Student: The target is a bacterial protein from Enterobacterales that contains an RNA polymerase sigma-70 region 2 domain, and the binder is a nanobody.

Target sequence: MTTSDVRSQLAAHLARLWRYGLILSHNRDIAEELVQSTCVRALERSAQFTPGTRIDRWLFTILHSIWISELRARHVRRGKASSKTTRTRHRRSRNE

Starting nanobody: QVQLAETGGGLVQPGGARTLSCAASESISKILLMGWYRQAPGKPRELVAEILSSGFTKYGDSLKGRFTISRDNAANTVNLQMNNLAPEDTALYYCNALSLRGNRLFEYWGQGTQVTVSS

Here is the predicted structure of the unmutated complex.
Amino acid sequence: MTTSDVRSQLAAHLARLWRYGLILSHNRDIAEELVQSTCVRALERSAQFTPGTRIDRWLFTILHSIWISELRARHVRRGKASSKTTRTRHRRSRNE
Amino acid sequence: QVQLAETGGGLVQPGGARTLSCAASESISKILLMGWYRQAPGKPRELVAEILSSGFTKYGDSLKGRFTISRDNAANTVNLQMNNLAPEDTALYYCNALSLRGNRLFEYWGQGTQVTVSS
Repeated sequence: MTTSDVRSQLAAHLARLWRYGLILSHNRDIAEELVQSTCVRALERSAQFTPGTRIDRWLFTILHSIWISELRARHVRRGKASSKTTRTRHRRSRNE
Repeated sequence: QVQLAETGGGLVQPGGARTLSCAASESISKILLMGWYRQAPGKPRELVAEILSSGFTKYGDSLKGRFTISRDNAANTVNLQMNNLAPEDTALYYCNALSLRGNRLFEYWGQGTQVTVSS
């Protein structure tokens, strides 16, 4: 499947993707970010789409995956102690 | 709403190189995808290269690794470096952009810039 094919399918499903992002996040700005990230991810992964697969299920799976990743990132940010994470971060810095 | 202006076309000798630039009227960091298409006389328009806002790139199948697309955020341009040019690369090269606004996709095209590879 080409990038052009994915463009057409995205256009057809954008309103539903936006509603889904809004239902998940309860936030208009986050929903807009989720839809934009979903569009980018789908365009990147256009070669992974198998003909005959439901494109809407594939797109909603991408959006949901991005949302779950965002939830994990938010937990990491809130879970940080006073110290900052570095490349060489060790359990010792967490003991402080 | 997005205006695209191509530069860098012209005559080039076989084996030569050329860089095309596409200036956008809006920040390219907010445009989902920008790219280059080309059309030779009597042939359909074909993808040359595209770059996503993430930095991910894709190339047309026939280019044999000779072309490179990149972004220049400071200049707000998307550039196409073309190397080892051959007569079959002669075409009108178009800049293309895909923008998401609200829950709608909008596609924009430049007027095109001619690249001619003389034998």

What is the site like?

Tutor: It is a helical surface, mixing hydrophobic target residues such as L14 and L43 with charged ones such as R7 and E44. Numbering is sequential along each chain, not by an antibody scheme. All structures and outcomes here are computed, not measured.

Student: Trial 1 changes the binder's L to F at position 52, L to P at 105 and E to L at 107. On the target, L52 touches L43 and E44, L105 touches L10, A11 and L14, and E107 pairs with R7. What happens?

Tutor: It ranks far worse, with no reliable pose. Losing the salt bridge or bending CDR3 with proline could be responsible.

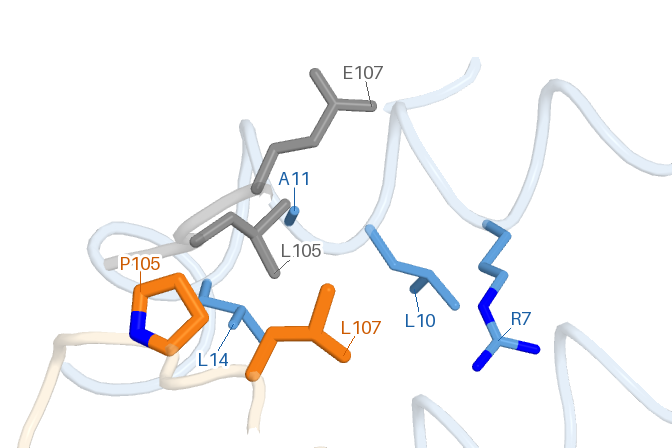
L to P at 105 and E to L at 107 near target R7, L10, A11 and L14, with old side chains gray, new ones orange and target residues blue. In every panel, a dashed line is a polar contact in that particular model; some don't hold up in repeat predictions, and the text doesn't count them.

Student: Trial 2 makes G to V at position 102 and N to P at 103. G102 has no steady partner, and N103 touches target L14.

Tutor: It ranks better and becomes the best design so far. V102 reaches target W18, E32 and V35, while P103 meets L14 and A15. Both may add hydrophobic surface and stiffen the loop.

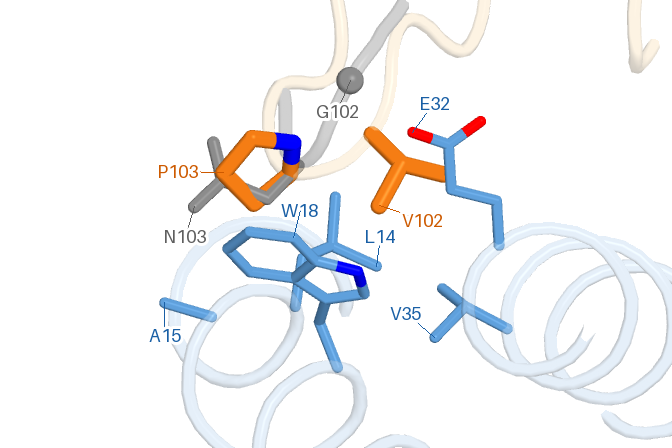
G to V at 102 and N to P at 103 near target L14, A15 and W18.

Student: Trial 3 has S to F at position 54 and P to L at 103. S54 hydrogen-bonds to target E44, and P103 touches L14 and A15.

Tutor: This is a far poorer predicted binder, with no dependable placement. Phenylalanine cannot make that hydrogen bond, and leucine may loosen the loop.

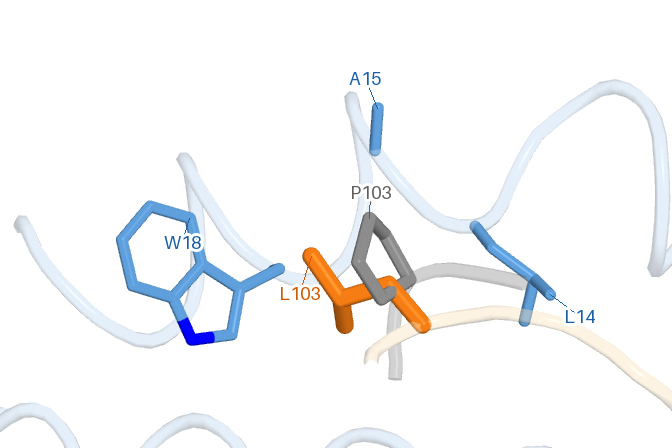
P to L at 103 near target L14, A15 and W18.

Student: Trial 4 uses E to L at position 50 and L to I at 100. E50 only grazes target R7, and L100 touches L14, Q36 and C39.

Tutor: The pair is expected to help and is carried forward. L50 meets target T3, and I100 keeps Q36 and C39. Removing a poorly paired charge may contribute.

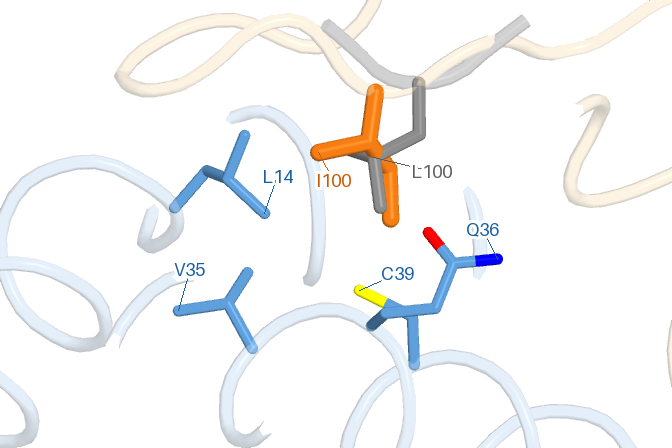
L to I at 100 near target L14, Q36 and C39.

Student: Trial 5 makes L to E at position 50, S to T at 54 and P to N at 103. The old residues contact target T3, E44, and A15 with W18, respectively.

Tutor: It ranks far worse. The replacements keep those partners, but the binder's I100 loses target Q36, and V102 loses E32 and V35. The loop may sit less snugly without proline.

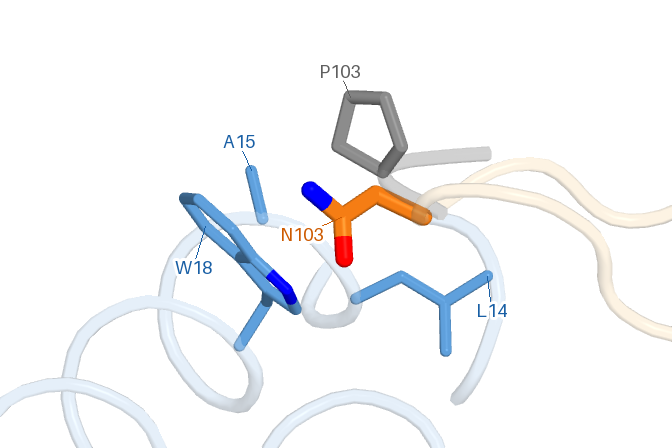
P to N at 103 near target L14, A15 and W18.

Student: In trial 6 it is I to V at position 100, L to I at 105 and E to H at 107. On the target, I100 touches Q36 and C39, L105 touches A11, and E107 pairs with R7.

Tutor: Together they are computed to be very unfavorable. V100 trades its partners for target L14, and I105 adds L10 and L14. H107 only hydrogen-bonds to R7, so lost charge pairing may matter.

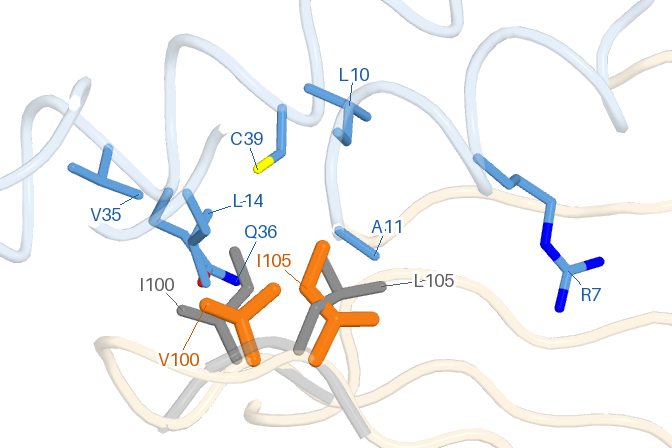
I to V at 100 and L to I at 105 near target L10, L14 and C39.

Student: Trial 7 has K to S at position 30 and L to V at 52. K30 brushes target Q36, and L52 touches V40, L43 and E44.

Tutor: It is predicted to bind far worse. The pose shifts, S30 has no steady partner and V52 retains only target V40. The binder's S54 also loses its bond to E44. Which substitution drives the shift is unclear.

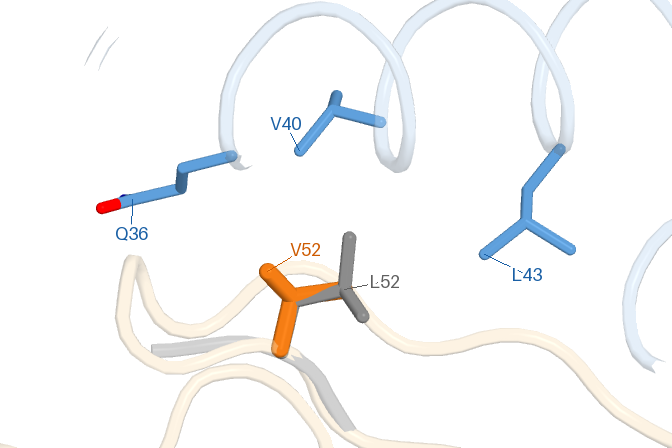
L to V at 52 near target V40 and L43, with the old binder laid onto the new pose.

Student: Trial 8 makes S to R at position 99 and R to H at 101. Neither old residue steadily touches the target.

Tutor: It ranks about the same and is not kept. The replacements make no steady contact either, which probably explains it.

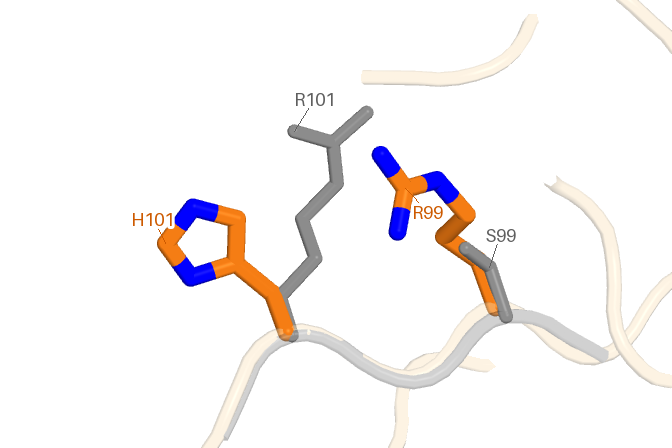
S to R at 99 and R to H at 101, with no target residue close enough to draw.

Student: Trial 9 combines L to T at position 32, L to Q at 50 and L to E at 98. On the target, L32 touches C39, V40 and L43, L50 touches T3, and L98 touches R7.

Tutor: That is expected to hurt badly. T32 hydrogen-bonds to target Q36, Q50 makes little contact, and E98 forms a salt bridge with R7. But the binder's Y37 and N96 lose their bonds to R7, and the new polar contacts apparently cannot replace those and the hydrophobic packing.

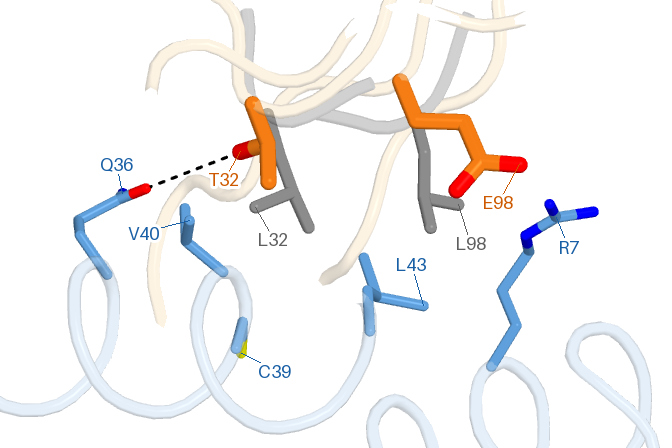
L to T at 32 and L to E at 98 near target R7, Q36 and L43.

Student: Trial 10 has L to Y at position 32, and L to F at both 52 and 105. On the target, L32 touches C39, V40 and L43, L52 touches V40, L43 and E44, and L105 touches A11.

Tutor: It ranks far worse, and no convincing pose emerges. The aromatic rings may be too bulky against these helices.

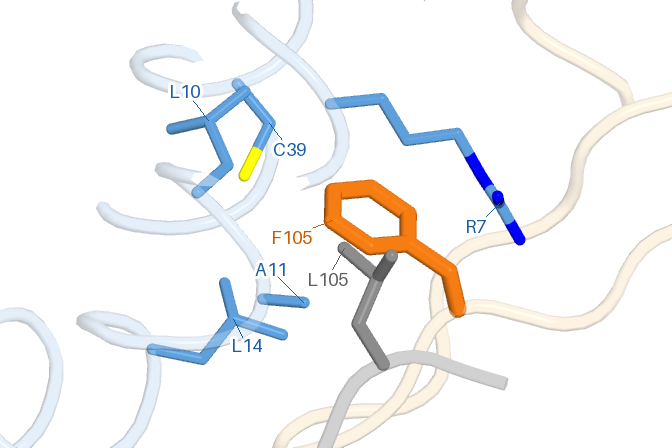
L to F at 105 near target L10, A11 and L14.

Student: Trial 11 makes L to H at position 50, K to L at 58 and I to N at 100. L50 touches target T3, K58 hydrogen-bonds to it, and I100 touches Q36 and C39.

Tutor: The result is a much poorer predicted binder. H50 and L58 only graze the target, and N100 hydrogen-bonds to Q36 instead of packing. Again, lost hydrophobic contact is a plausible cost.

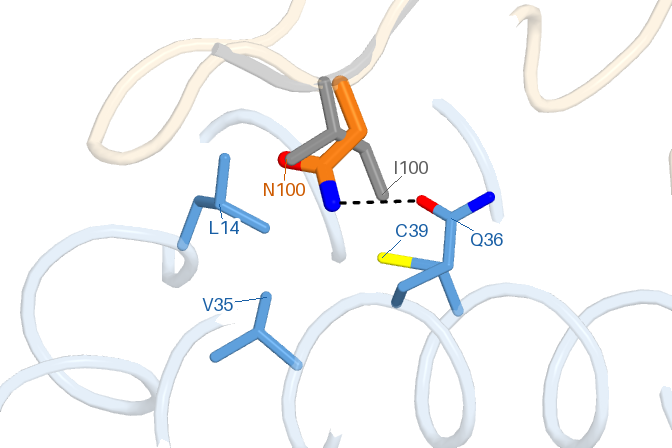
I to N at 100 near target Q36 and C39.

Student: Trial 12 uses K to G at position 58, V to P at 102 and R to Y at 104. On the target, K58 bonds to T3, V102 touches W18, E32 and V35, and R104 brushes L14.

Tutor: It ranks worse. P102 and Y104 keep the same partners, while G58 loses T3. That loss, or strain from adjacent prolines, may explain it.

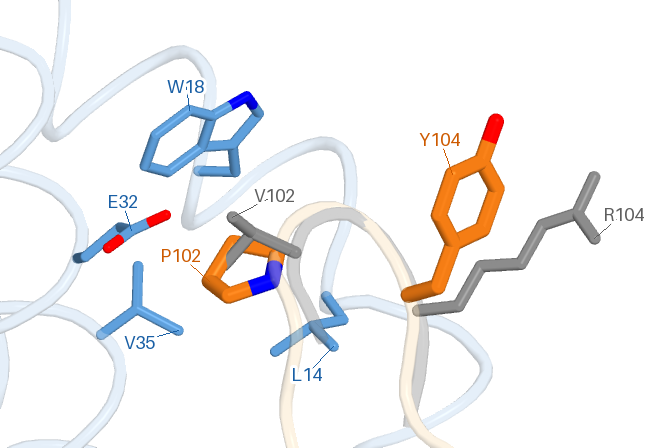
V to P at 102 and R to Y at 104 near target L14, W18 and V35.

Student: Trial 13 has L to V at position 52, K to N at 58 and S to R at 99. L52 touches target V40, L43 and E44, K58 bonds to T3, and S99 has no steady partner.

Tutor: It is predicted to bind better and becomes the best design so far. V52 holds target V40 and L43, N58 rests on T3, and R99 brushes Q36. The binder's L33 also gains R7. The contacts don't single out a cause, but valine at 52 also appears in trial 7, so its effect seems to depend on the accompanying substitutions.

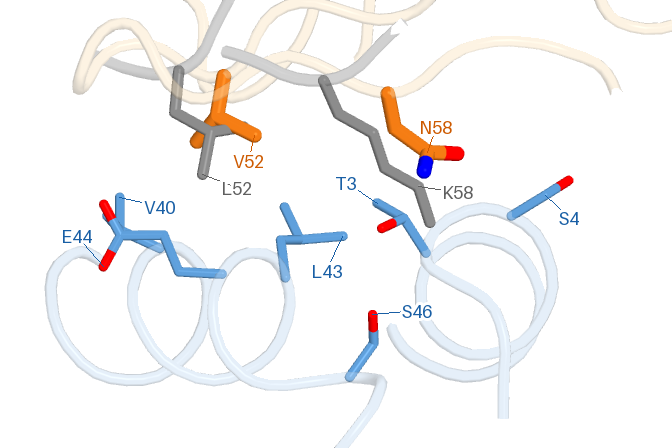
L to V at 52 and K to N at 58 near target T3, V40 and L43.

Student: Trial 14 makes N to Y at position 96 and V to M at 102. N96 hydrogen-bonds to target R7, and V102 touches W18, E32 and V35.

Tutor: This is computed to be strongly unfavorable. Y96 still bonds to target R7 and M102 adds L14, but the binder's L33 loses R7, N58 loses T3, and P103 loses its backbone bond to A15. The larger side chains may displace their neighbors.

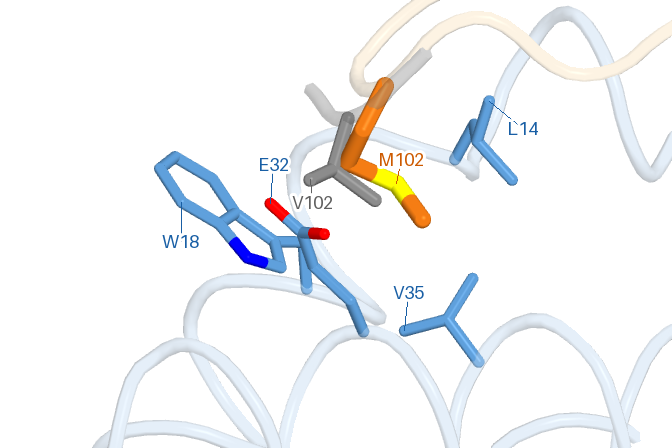
V to M at 102 near target L14, W18 and V35.

Student: Trial 15 has L to P at position 32, R to L at 99 and L to Y at 105. On the target, L32 touches C39, V40 and L43, R99 brushes Q36, and L105 touches L10 and A11.

Tutor: It ranks far worse and cannot be placed reliably. Proline may distort CDR1, or tyrosine may crowd the helix.

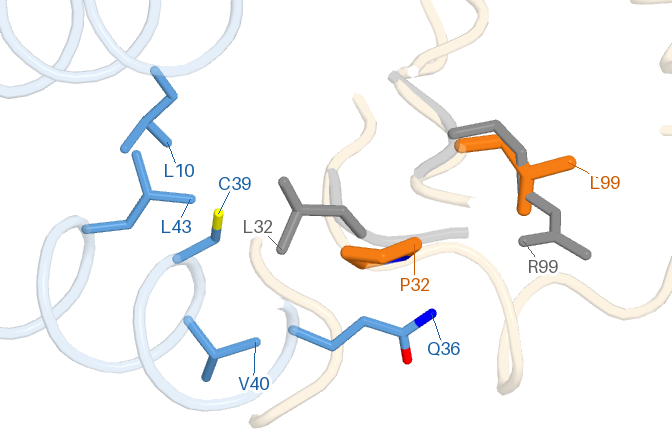
L to P at 32 and R to L at 99 near target Q36, C39 and L43.

Student: Trial 16 uses L to V at position 33 and S to M at 54. L33 touches target R7 and L43, and S54 bonds to E44.

Tutor: The pair is expected to hurt greatly, leaving the pose uncertain. Valine has less reach and methionine lacks the hydroxyl, so either could matter.

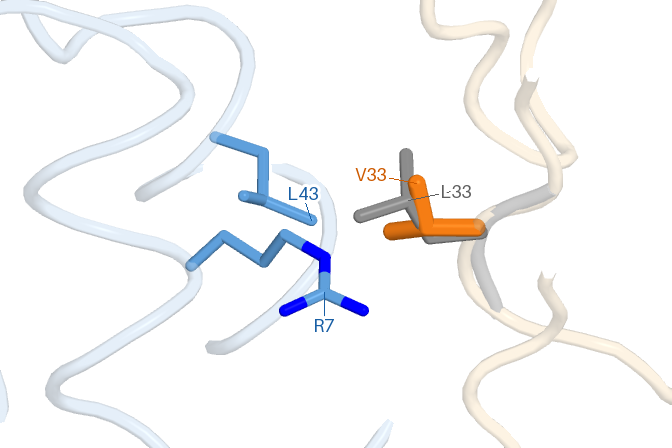
L to V at 33 near target R7 and L43, with the variant laid onto the earlier pose.

Student: Trial 17 makes N to L at position 58, L to Y at 98 and V to N at 102. The old residues touch target T3, R7, and W18 with E32 and V35, respectively.

Tutor: It is a far poorer predicted binder, without a trustworthy pose. Tyrosine may crowd target R7, and asparagine may suit the hydrophobic patch poorly.

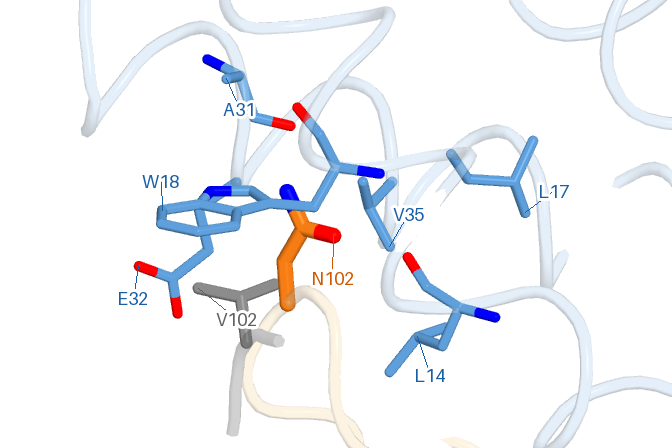
V to N at 102 near target W18, E32 and V35, with the variant laid onto the earlier pose.

Student: Trial 18 has L to M at position 50 and F to Q at 56. L50 touches target T3, and F56 touches E44.

Tutor: The ranking is essentially unchanged, and neither is kept. M50 touches target T3 and S4, while Q56 rests on E44 and bonds to its backbone. The replacements seem to do comparable jobs.

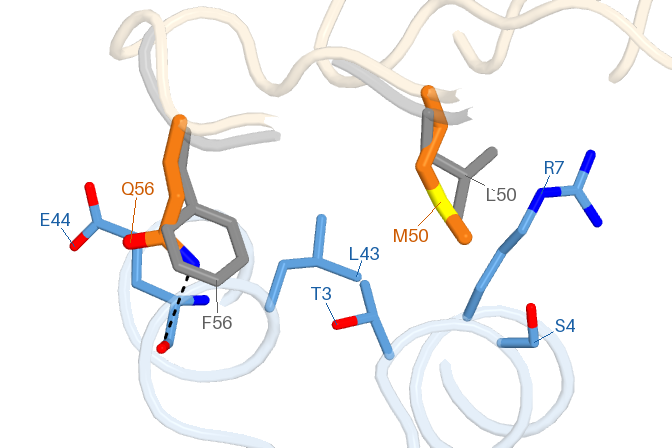
L to M at 50 and F to Q at 56 near target T3, S4 and E44.

Student: Trial 19 makes L to H at position 32 and I to L at 100. L32 touches target C39, V40 and L43, and I100 touches Q36 and C39.

Tutor: It ranks far worse, with no credible pose. Earlier designs accommodate leucine at 100, so polar histidine against the hydrophobic patch is the likelier cause.

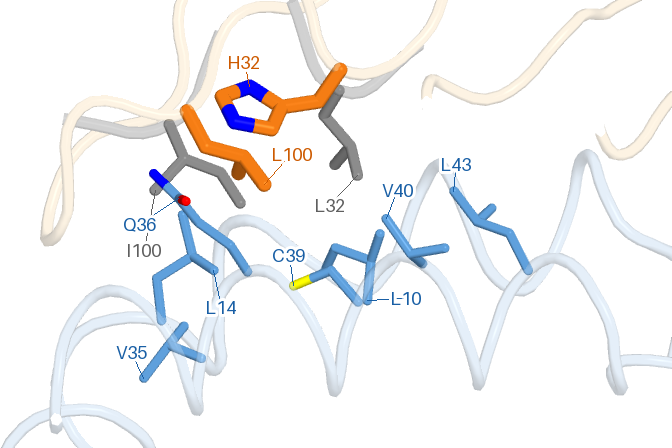
L to H at 32 and I to L at 100 near target C39, V40 and L43.

Student: Which design is best overall?

Tutor: The one from trial 13, which also carries the substitutions from trials 2 and 4. It ranks far better than the start, and its predicted interface is confident.

Final nanobody: QVQLAETGGGLVQPGGARTLSCAASESISKILLMGWYRQAPGKPRELVALIVSSGFTNYGDSLKGRFTISRDNAANTVNLQMNNLAPEDTALYYCNALRIRVPRLFEYWGQGTQVTVSS

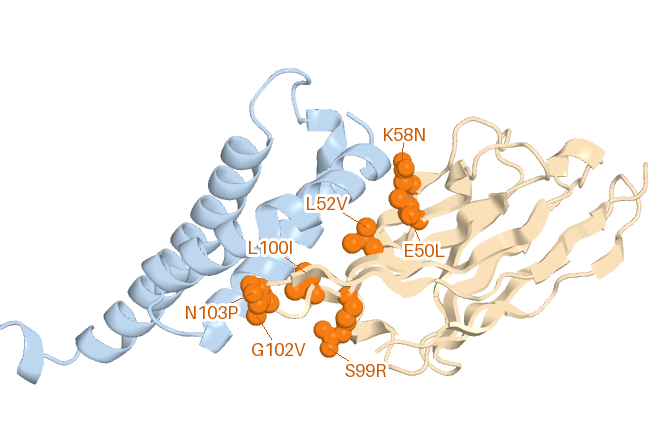
The final complex, with the target pale blue, the binder pale orange and side chains that differ from the start as orange spheres.

Student: So what does this target want from a binder?

Tutor: The predictions favor aliphatic side chains against its helices. The binder's L32, L33, V52 and I100 cover the target's Q36, C39, V40 and L43. Its V102 and P103 fit around target W18, and L105 lies on L10 and A11.

They also favor specific polar partners. Target R7 takes a salt bridge from the binder's E107 and hydrogen bonds from Y37 and N96, with L98 alongside. Target E44 takes a bond from the small hydroxyl side chain of S54. Near target T3, leucine or methionine suits binder position 50, and position 56 seems adaptable.

Since substitutions come in groups, individual blame is uncertain. Still, the predictions argue against aromatics at binder positions 32, 52, 98 and 105, polar residues at 32 and 100, and giving up S54, P103 or E107.